User: How does this starting nanobody sit on its target, large ribosomal subunit protein eL18?

Target: MAKKIRKTNPVLVQLVRYLKIKSHENNAPIWKDIAERLERPLKNWANVNISRIERYANENEVVIVPGKVLSCGDLSKKITIAAWSFSKKAREKIEKAGGRCISIEQLVEENPEGKNVRIIG

Starting design: QWQLVESGGGLVQAGGSLRLSCTASGFTVSTVPTGWYRQTAGNEREWVAFIWFVGIIYYADSVKGRFTISRDNAKNTVYLQMNSLKPEDTAVYYCAAYDYDDDEFSWGQGTPVTVSS

The two are predicted to dock like this:
């Protein structure tokens, strides 16, 4: 059952709509999963520190966080991370390790079928 | 830190056209959703048009077919071409960019548009 979007933020509404369309178009259930997680209240979104990414992700992996990436911890691995948002310090740490911080939409455009994407959060 | 500066507002007759510009500093317009809201006296700001990182564009139903949003990344500028203007389009038009880190919009100062009959 689809949950009613309660936020007045059209950026979020548009992202959720985009993900559901792309999930259907590409037979990629991961995008629908991410969309449904983002429909939850903000308090239930993933808040994932760098330390958790370092612990669970492998070098050169692609990670998606359906929420915010926070800056606690150190990152030594080169990882591409897609998220709703990054703190400024988290973005710096990821980039200094050779990784990338991208939007969720950019990840979908680069990898429409969602293969080899790890969800953290 | 993020700054948005609108220009191009003014007085125009119904059926006329006007082009708004919004130049950004402190961030790159291609990295976040950037666009326009408008506000009439006594009302909340309403979404008009936005252009998103990958070029996705959303228009409010009230302006579809009449307004066109575009982006010039080299100038760090977003434009709103407003055609077939109606008196109902009279408002203060605000450039806005969504700051994902703060989960808030950053706003320009606003540029008034008056459409006379």
């Amino acid at each position: 059952m689809a949950k009613k979007i309660r936020k007045t933020n059209p950026v979020l509404v548009q992202l959720v709509r985009y993900l559901k369309i792309k999930s259907h178009e590409n037979n990629a259930p991961i995008w629908k999963d991410i969309a449904e997680r983002l429909e939850r209240p903000l308090k239930n979104w993933a808040n994932v520190n760098i330390s958790r990414i370092e612990r669970y992700a492998n070098e050169n992996e692609v990670v998606i966080v359906p929420g915010k990436v926070l800056s606690c911890g150190d990152l030594s691995k080169k990882i591409t991370i897609a998220a709703w948002s990054f703190s400024k310090k988290a973005r710096e740490k990821i980039e200094k390790a050779g990784g990338r911080c991208i939007s969720i939409e950019q990840l979908v455009e680069e990898n429409p079928e969602g293969k080899n994407v790890r969800i953290i959060g | 830190q993020w700054q948005l500066v609108e220009s191009g507002g003014g007085l125009v007759q119904a059926g006329g056209s006007l082009r708004l510009s919004c130049t950004a500093s402190g961030f790159t317009v291609s990295t976040v959703p950037t666009g326009w809201y408008r506000q009439t006296a006594g009302n909340e700001r309403e979404w008009v048009a936005f252009i998103w990182f990958v070029g996705i564009i959303y228009y409010a139903d009230s302006v579809k077919g009449r307004f066109t949003i575009s982006r010039d990344n080299a100038k760090n500028t977003v434009y709103l071409q407003m055609n077939s203007l109606k008196p109902e389009d009279t408002a203060v038009y605000y450039c806005a960019a969504y700051d994902y880190d703060d989960d808030e919009f950053s706003w320009g100062q606003g540029t008034p548009v008056t459409v006379s009959s």

Advisor: All structures and outcomes here are computed, not measured. Numbering is sequential along each chain. The binder's P33, W47 and F105 gather around target P10 and V11, while CDR2 lies against helices, with W52 touching target V11, Q14, L15 and E105. In CDR3, Y98, Y100 and D101 reach the target loop spanning W84 to F86.

User: What does I56F/F105W do?

Advisor: It is predicted to improve binding and becomes the current lead. Binder position 56 still touches target Y18, and 105 still covers target P10 and V11. Larger aromatics may fit these hydrophobic surfaces more fully, though neither edit can be credited alone.

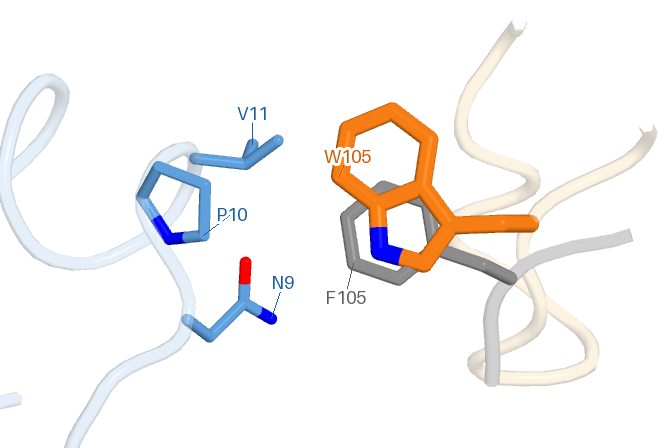
F105W beside target N9, P10 and V11, with the old side chain gray, the new one orange and target residues blue. Dashes in these pictures mark polar contacts in a single prediction; a bond that most other predictions lack is treated as absent in the text.

User: And P33L/D101I?

Advisor: That is expected to hurt greatly. In the current lead, P33 touches target V11, while D101 hydrogen-bonds to the target's F86 backbone and forms a salt bridge with R91. Isoleucine can make neither bond, but the variant has no reliable placement to inspect.

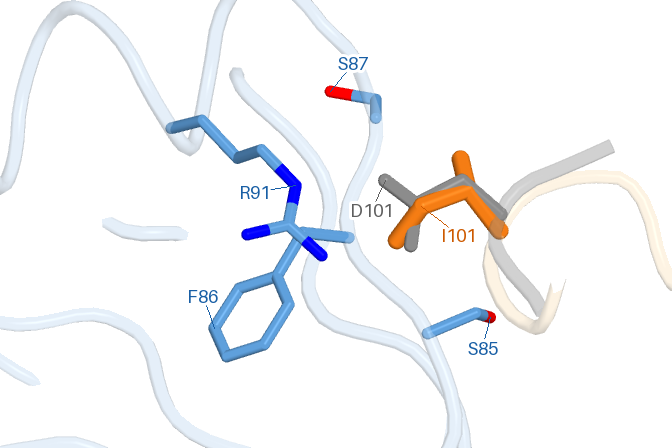
D101I overlaid on the earlier pose, near target F86 and R91.

User: How about Y98R/Y100W?

Advisor: The pair is predicted to impair binding, and the binder shifts. R98 bonds to the target's W84 backbone instead of N9, and W100 rests on target S85 without the old hydrogen bond to E105. Both positions leave target V11, which may contribute.

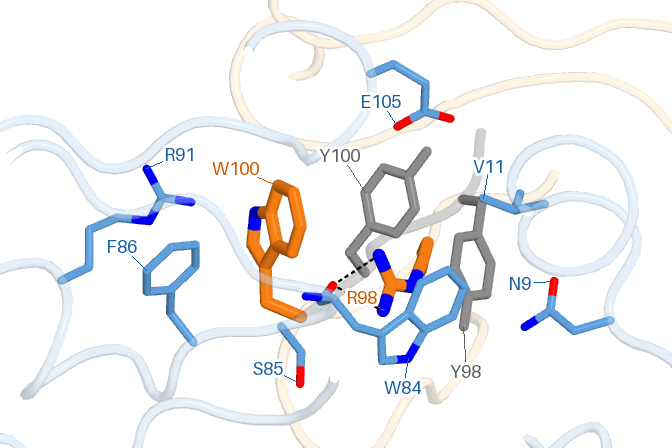
Y98R/Y100W with target N9, V11, W84, S85 and E105.

User: What happens with D101N/D103Y?

Advisor: It is expected to hurt. The binder moves, N101 holds no lasting contact, and position 103 trades a salt bridge with target R6 for contact with S85 and a hydrogen bond to R91. Removing negative charges near target arginines is a plausible cost.

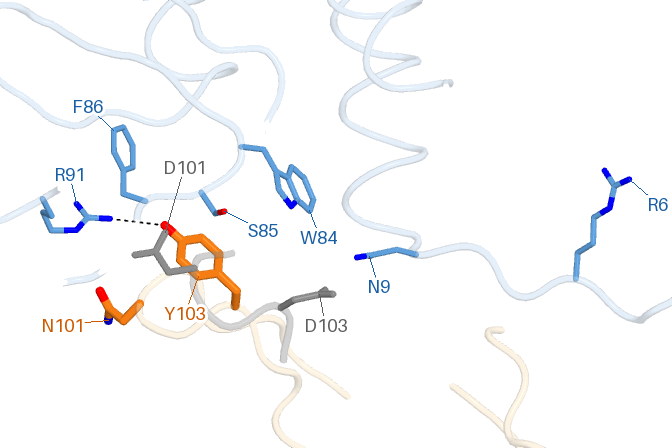
D101N/D103Y among target R6, S85, F86 and R91.

User: And Y98V alone?

Advisor: This edit is predicted to impair binding severely, leaving no dependable pose. Binder Y98 hydrogen-bonds to target N9 and lies against V11 and W84. Valine lacks the hydroxyl and probably cannot span those residues.

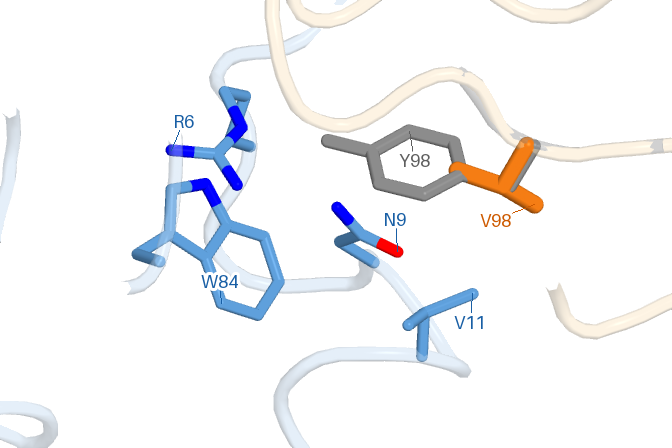
Y98V overlaid on the earlier pose, near target N9, V11 and W84.

User: What about Y100R?

Advisor: It is expected to help and joins the current lead. Arginine keeps contact with target W84, leaves V11, and replaces a hydrogen bond to E105 with a salt bridge. That pairing may contribute, as may a new bond from binder D101's backbone to target K68.

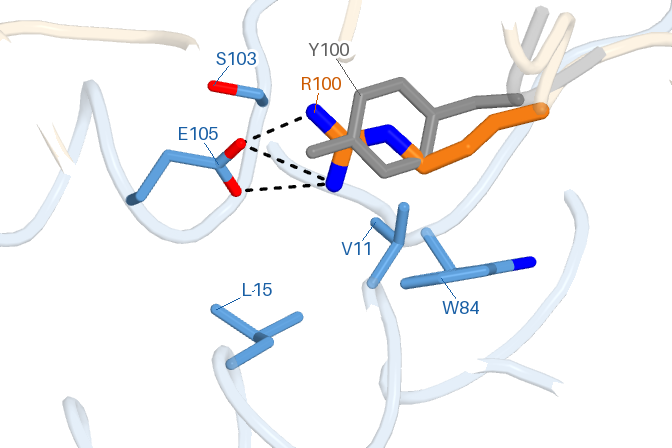
Y100R with target V11, W84 and E105.

User: How does F53P/R100T compare?

Advisor: It is predicted to improve binding, so both edits carry forward. P53 gives up contacts with target E105, Q106 and E109. T100 loses the salt bridge but stays against target W84 and hydrogen-bonds to its backbone. Binder W52 also exchanges a hydrogen bond to target E105 for one to Q14 and reaches L15. These gains may outweigh the losses, but the trial cannot separate the edits.

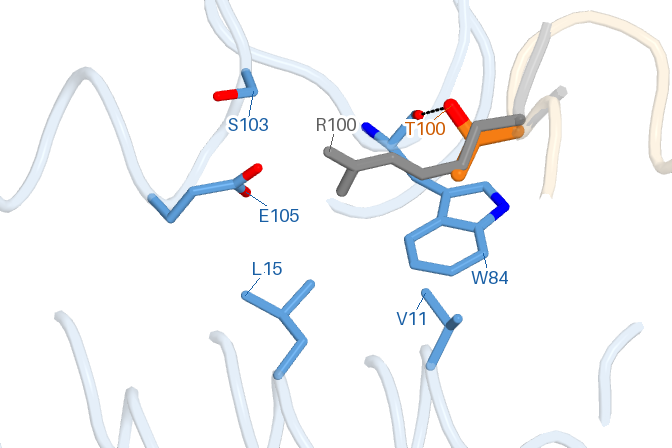
R100T with target W84 and E105.

User: What does T100V/W105S do?

Advisor: It is expected to hurt badly. V100 still touches target W84 but lacks the hydroxyl that bonded to its backbone, while S105 loses tryptophan's hold on target P10 and V11. Either loss could matter.

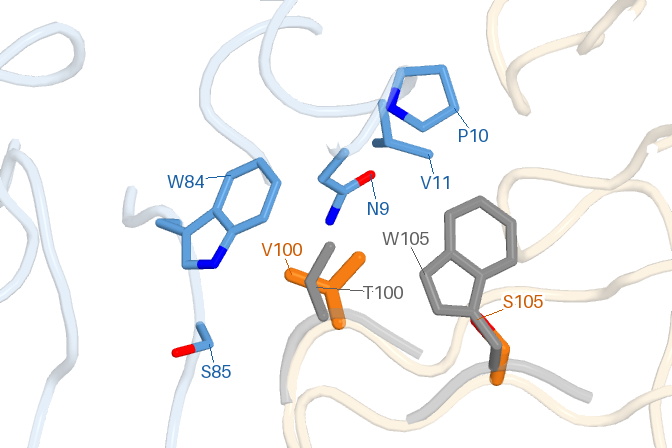
T100V/W105S beside target P10, V11 and W84.

User: And F50T/F56W?

Advisor: Predicted binding is about the same, so the current lead stays. Binder position 50 swaps contact with target V11 for a hydrogen bond to Q14, perhaps an even trade. W56 sits against target Y18 as phenylalanine does.

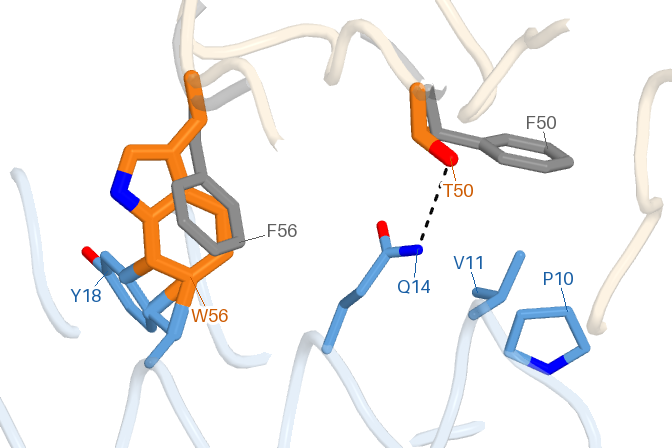
F50T/F56W with target V11, Q14 and Y18.

User: How about Y58S/T100K?

Advisor: It is expected to make little difference and is not kept. S58 retains contact with target Q14 but loses R17. K100 replaces the bond to the target's W84 backbone with a salt bridge to E105, suggesting that this position accepts different polar partners.

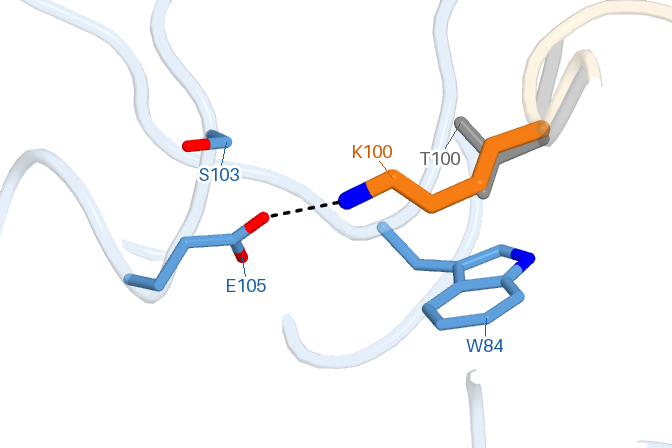
T100K beside target W84, S103 and E105.

User: What happens with P33Y/Y98S?

Advisor: Together they are predicted to impair binding sharply. The binder shifts and neither new residue maintains contact, giving up these positions' links to target N9, V11 and W84. As with Y98V, a short side chain at 98 may lack the reach.

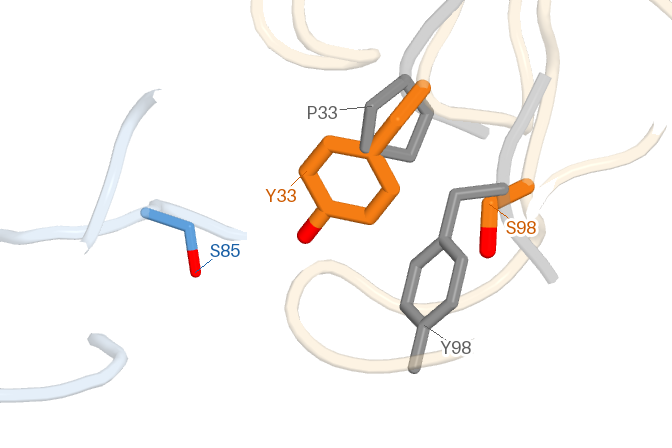
P33Y/Y98S near target S85, with the old binder overlaid on the new pose.

User: And W52F/Y58H?

Advisor: This pair is expected to hurt substantially. F52 keeps target V11 and E105 but loses L15 and Q14, having no ring NH to donate a hydrogen bond. H58 touches target Q14 but not R17. The smaller rings probably cover this helix less well.

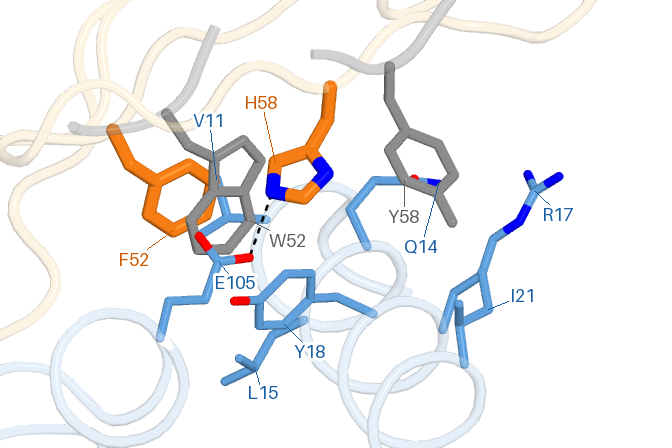
W52F/Y58H with target V11, Q14, L15, R17 and E105.

User: What about V54I/D101N?

Advisor: It is predicted to impair binding greatly. I54 keeps target E105 but loses Q106 and E109. N101 only grazes target K68, F86 and S87, without aspartate's backbone bond or salt bridge. The charge may matter, though D101N again comes with another edit.

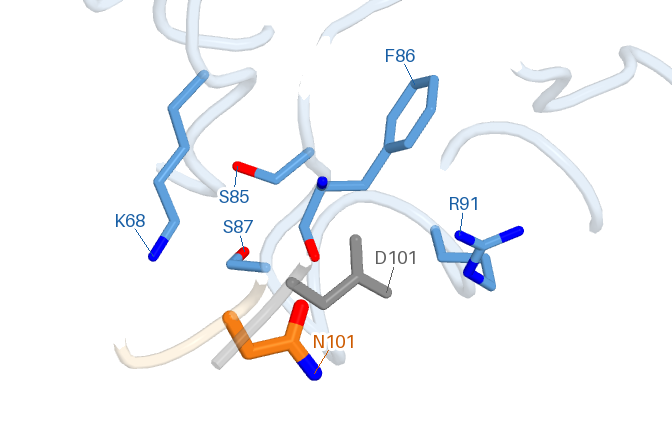
D101N near target K68, F86, S87 and R91.

User: And D101S by itself?

Advisor: That is expected to hurt severely, and no trustworthy pose emerges. The cost here belongs to binder position 101 alone. Serine is neutral and shorter, so it probably cannot engage both target R91 and the F86 backbone.

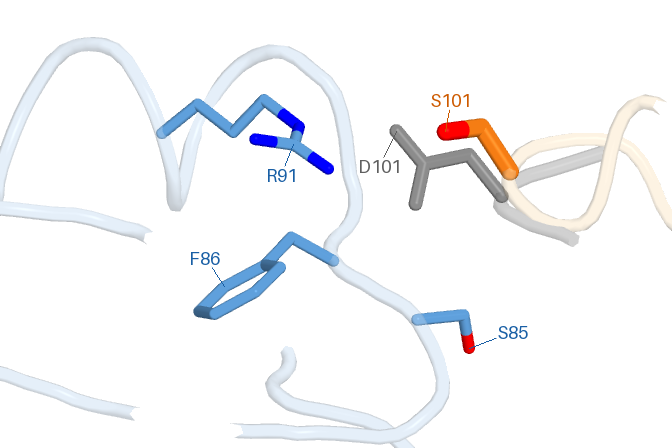
D101S overlaid on the earlier pose, near target S85, F86 and R91.

User: What does P33L do alone?

Advisor: It is predicted to impair binding heavily. Leucine still touches target V11, so that contact does not explain the drop. However, binder W52 loses target Q14 and L15, suggesting that extra bulk or the loss of proline's rigidity disturbs the tryptophan.

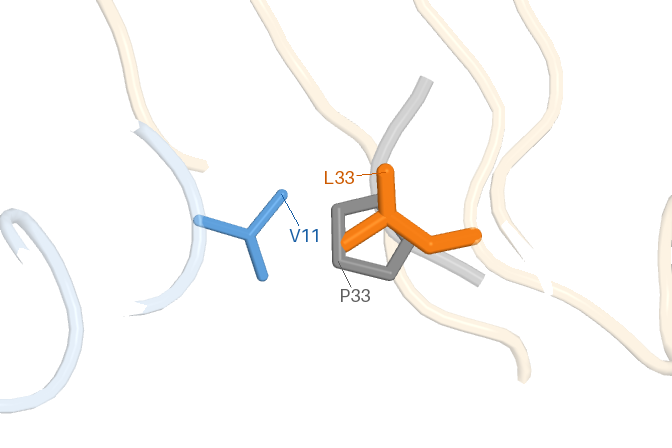
P33L against target V11.

User: How about P33G/W52Y?

Advisor: These edits are expected to hurt considerably. The pose changes, and G33 leaves target V11. Y52 still touches target V11 and Q14, but hydrogen-bonds to the P10 backbone instead of Q14 and loses L15 and E105. Added flexibility and a smaller ring could both contribute.

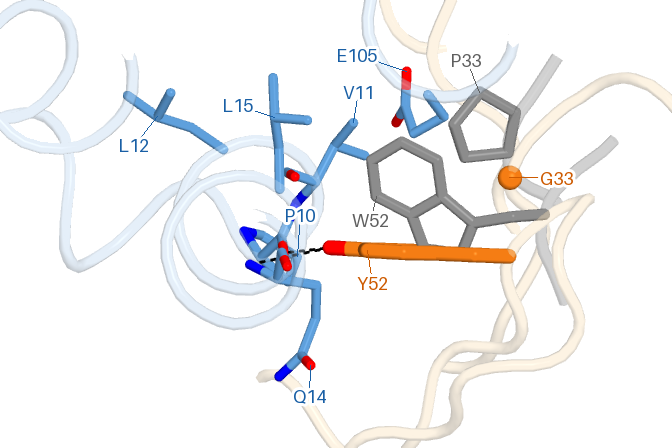
P33G/W52Y with target P10, V11, Q14, L15 and E105.

User: Which design ranks highest overall?

Advisor: The variant carrying F53P/I56F/Y100T/F105W, which is predicted to bind far better than the start.

Final design: QWQLVESGGGLVQAGGSLRLSCTASGFTVSTVPTGWYRQTAGNEREWVAFIWPVGFIYYADSVKGRFTISRDNAKNTVYLQMNSLKPEDTAVYYCAAYDTDDDEWSWGQGTPVTVSS

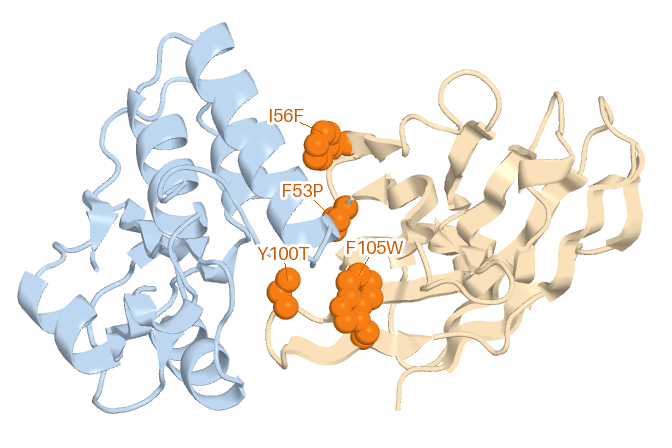
The final complex, with the target pale blue, the binder pale orange and side chains that differ from the start as orange spheres.

User: What does this target want from a binder?

Advisor: The predictions favor hydrophobic cover over target P10 and V11, supplied by binder P33, Y37, W47, F50 and W105. Alongside, they favor W52 bonding to target Q14, V54 against the target helix bearing E105, and an aromatic at binder position 56 against target Y18.

Single edits make the clearest case for a compact proline at binder position 33, a tyrosine at 98 spanning target N9, V11 and W84, and an aspartate at 101 engaging target R91 and the F86 backbone. Binder position 100 is more tolerant, suiting polar side chains that reach the target's W84 backbone or E105.

The predictions argue against enlarging binder P33, shortening Y98 or neutralizing D101. Shrinking binder W52 or W105 also looks unfavorable, though that evidence comes only from paired edits.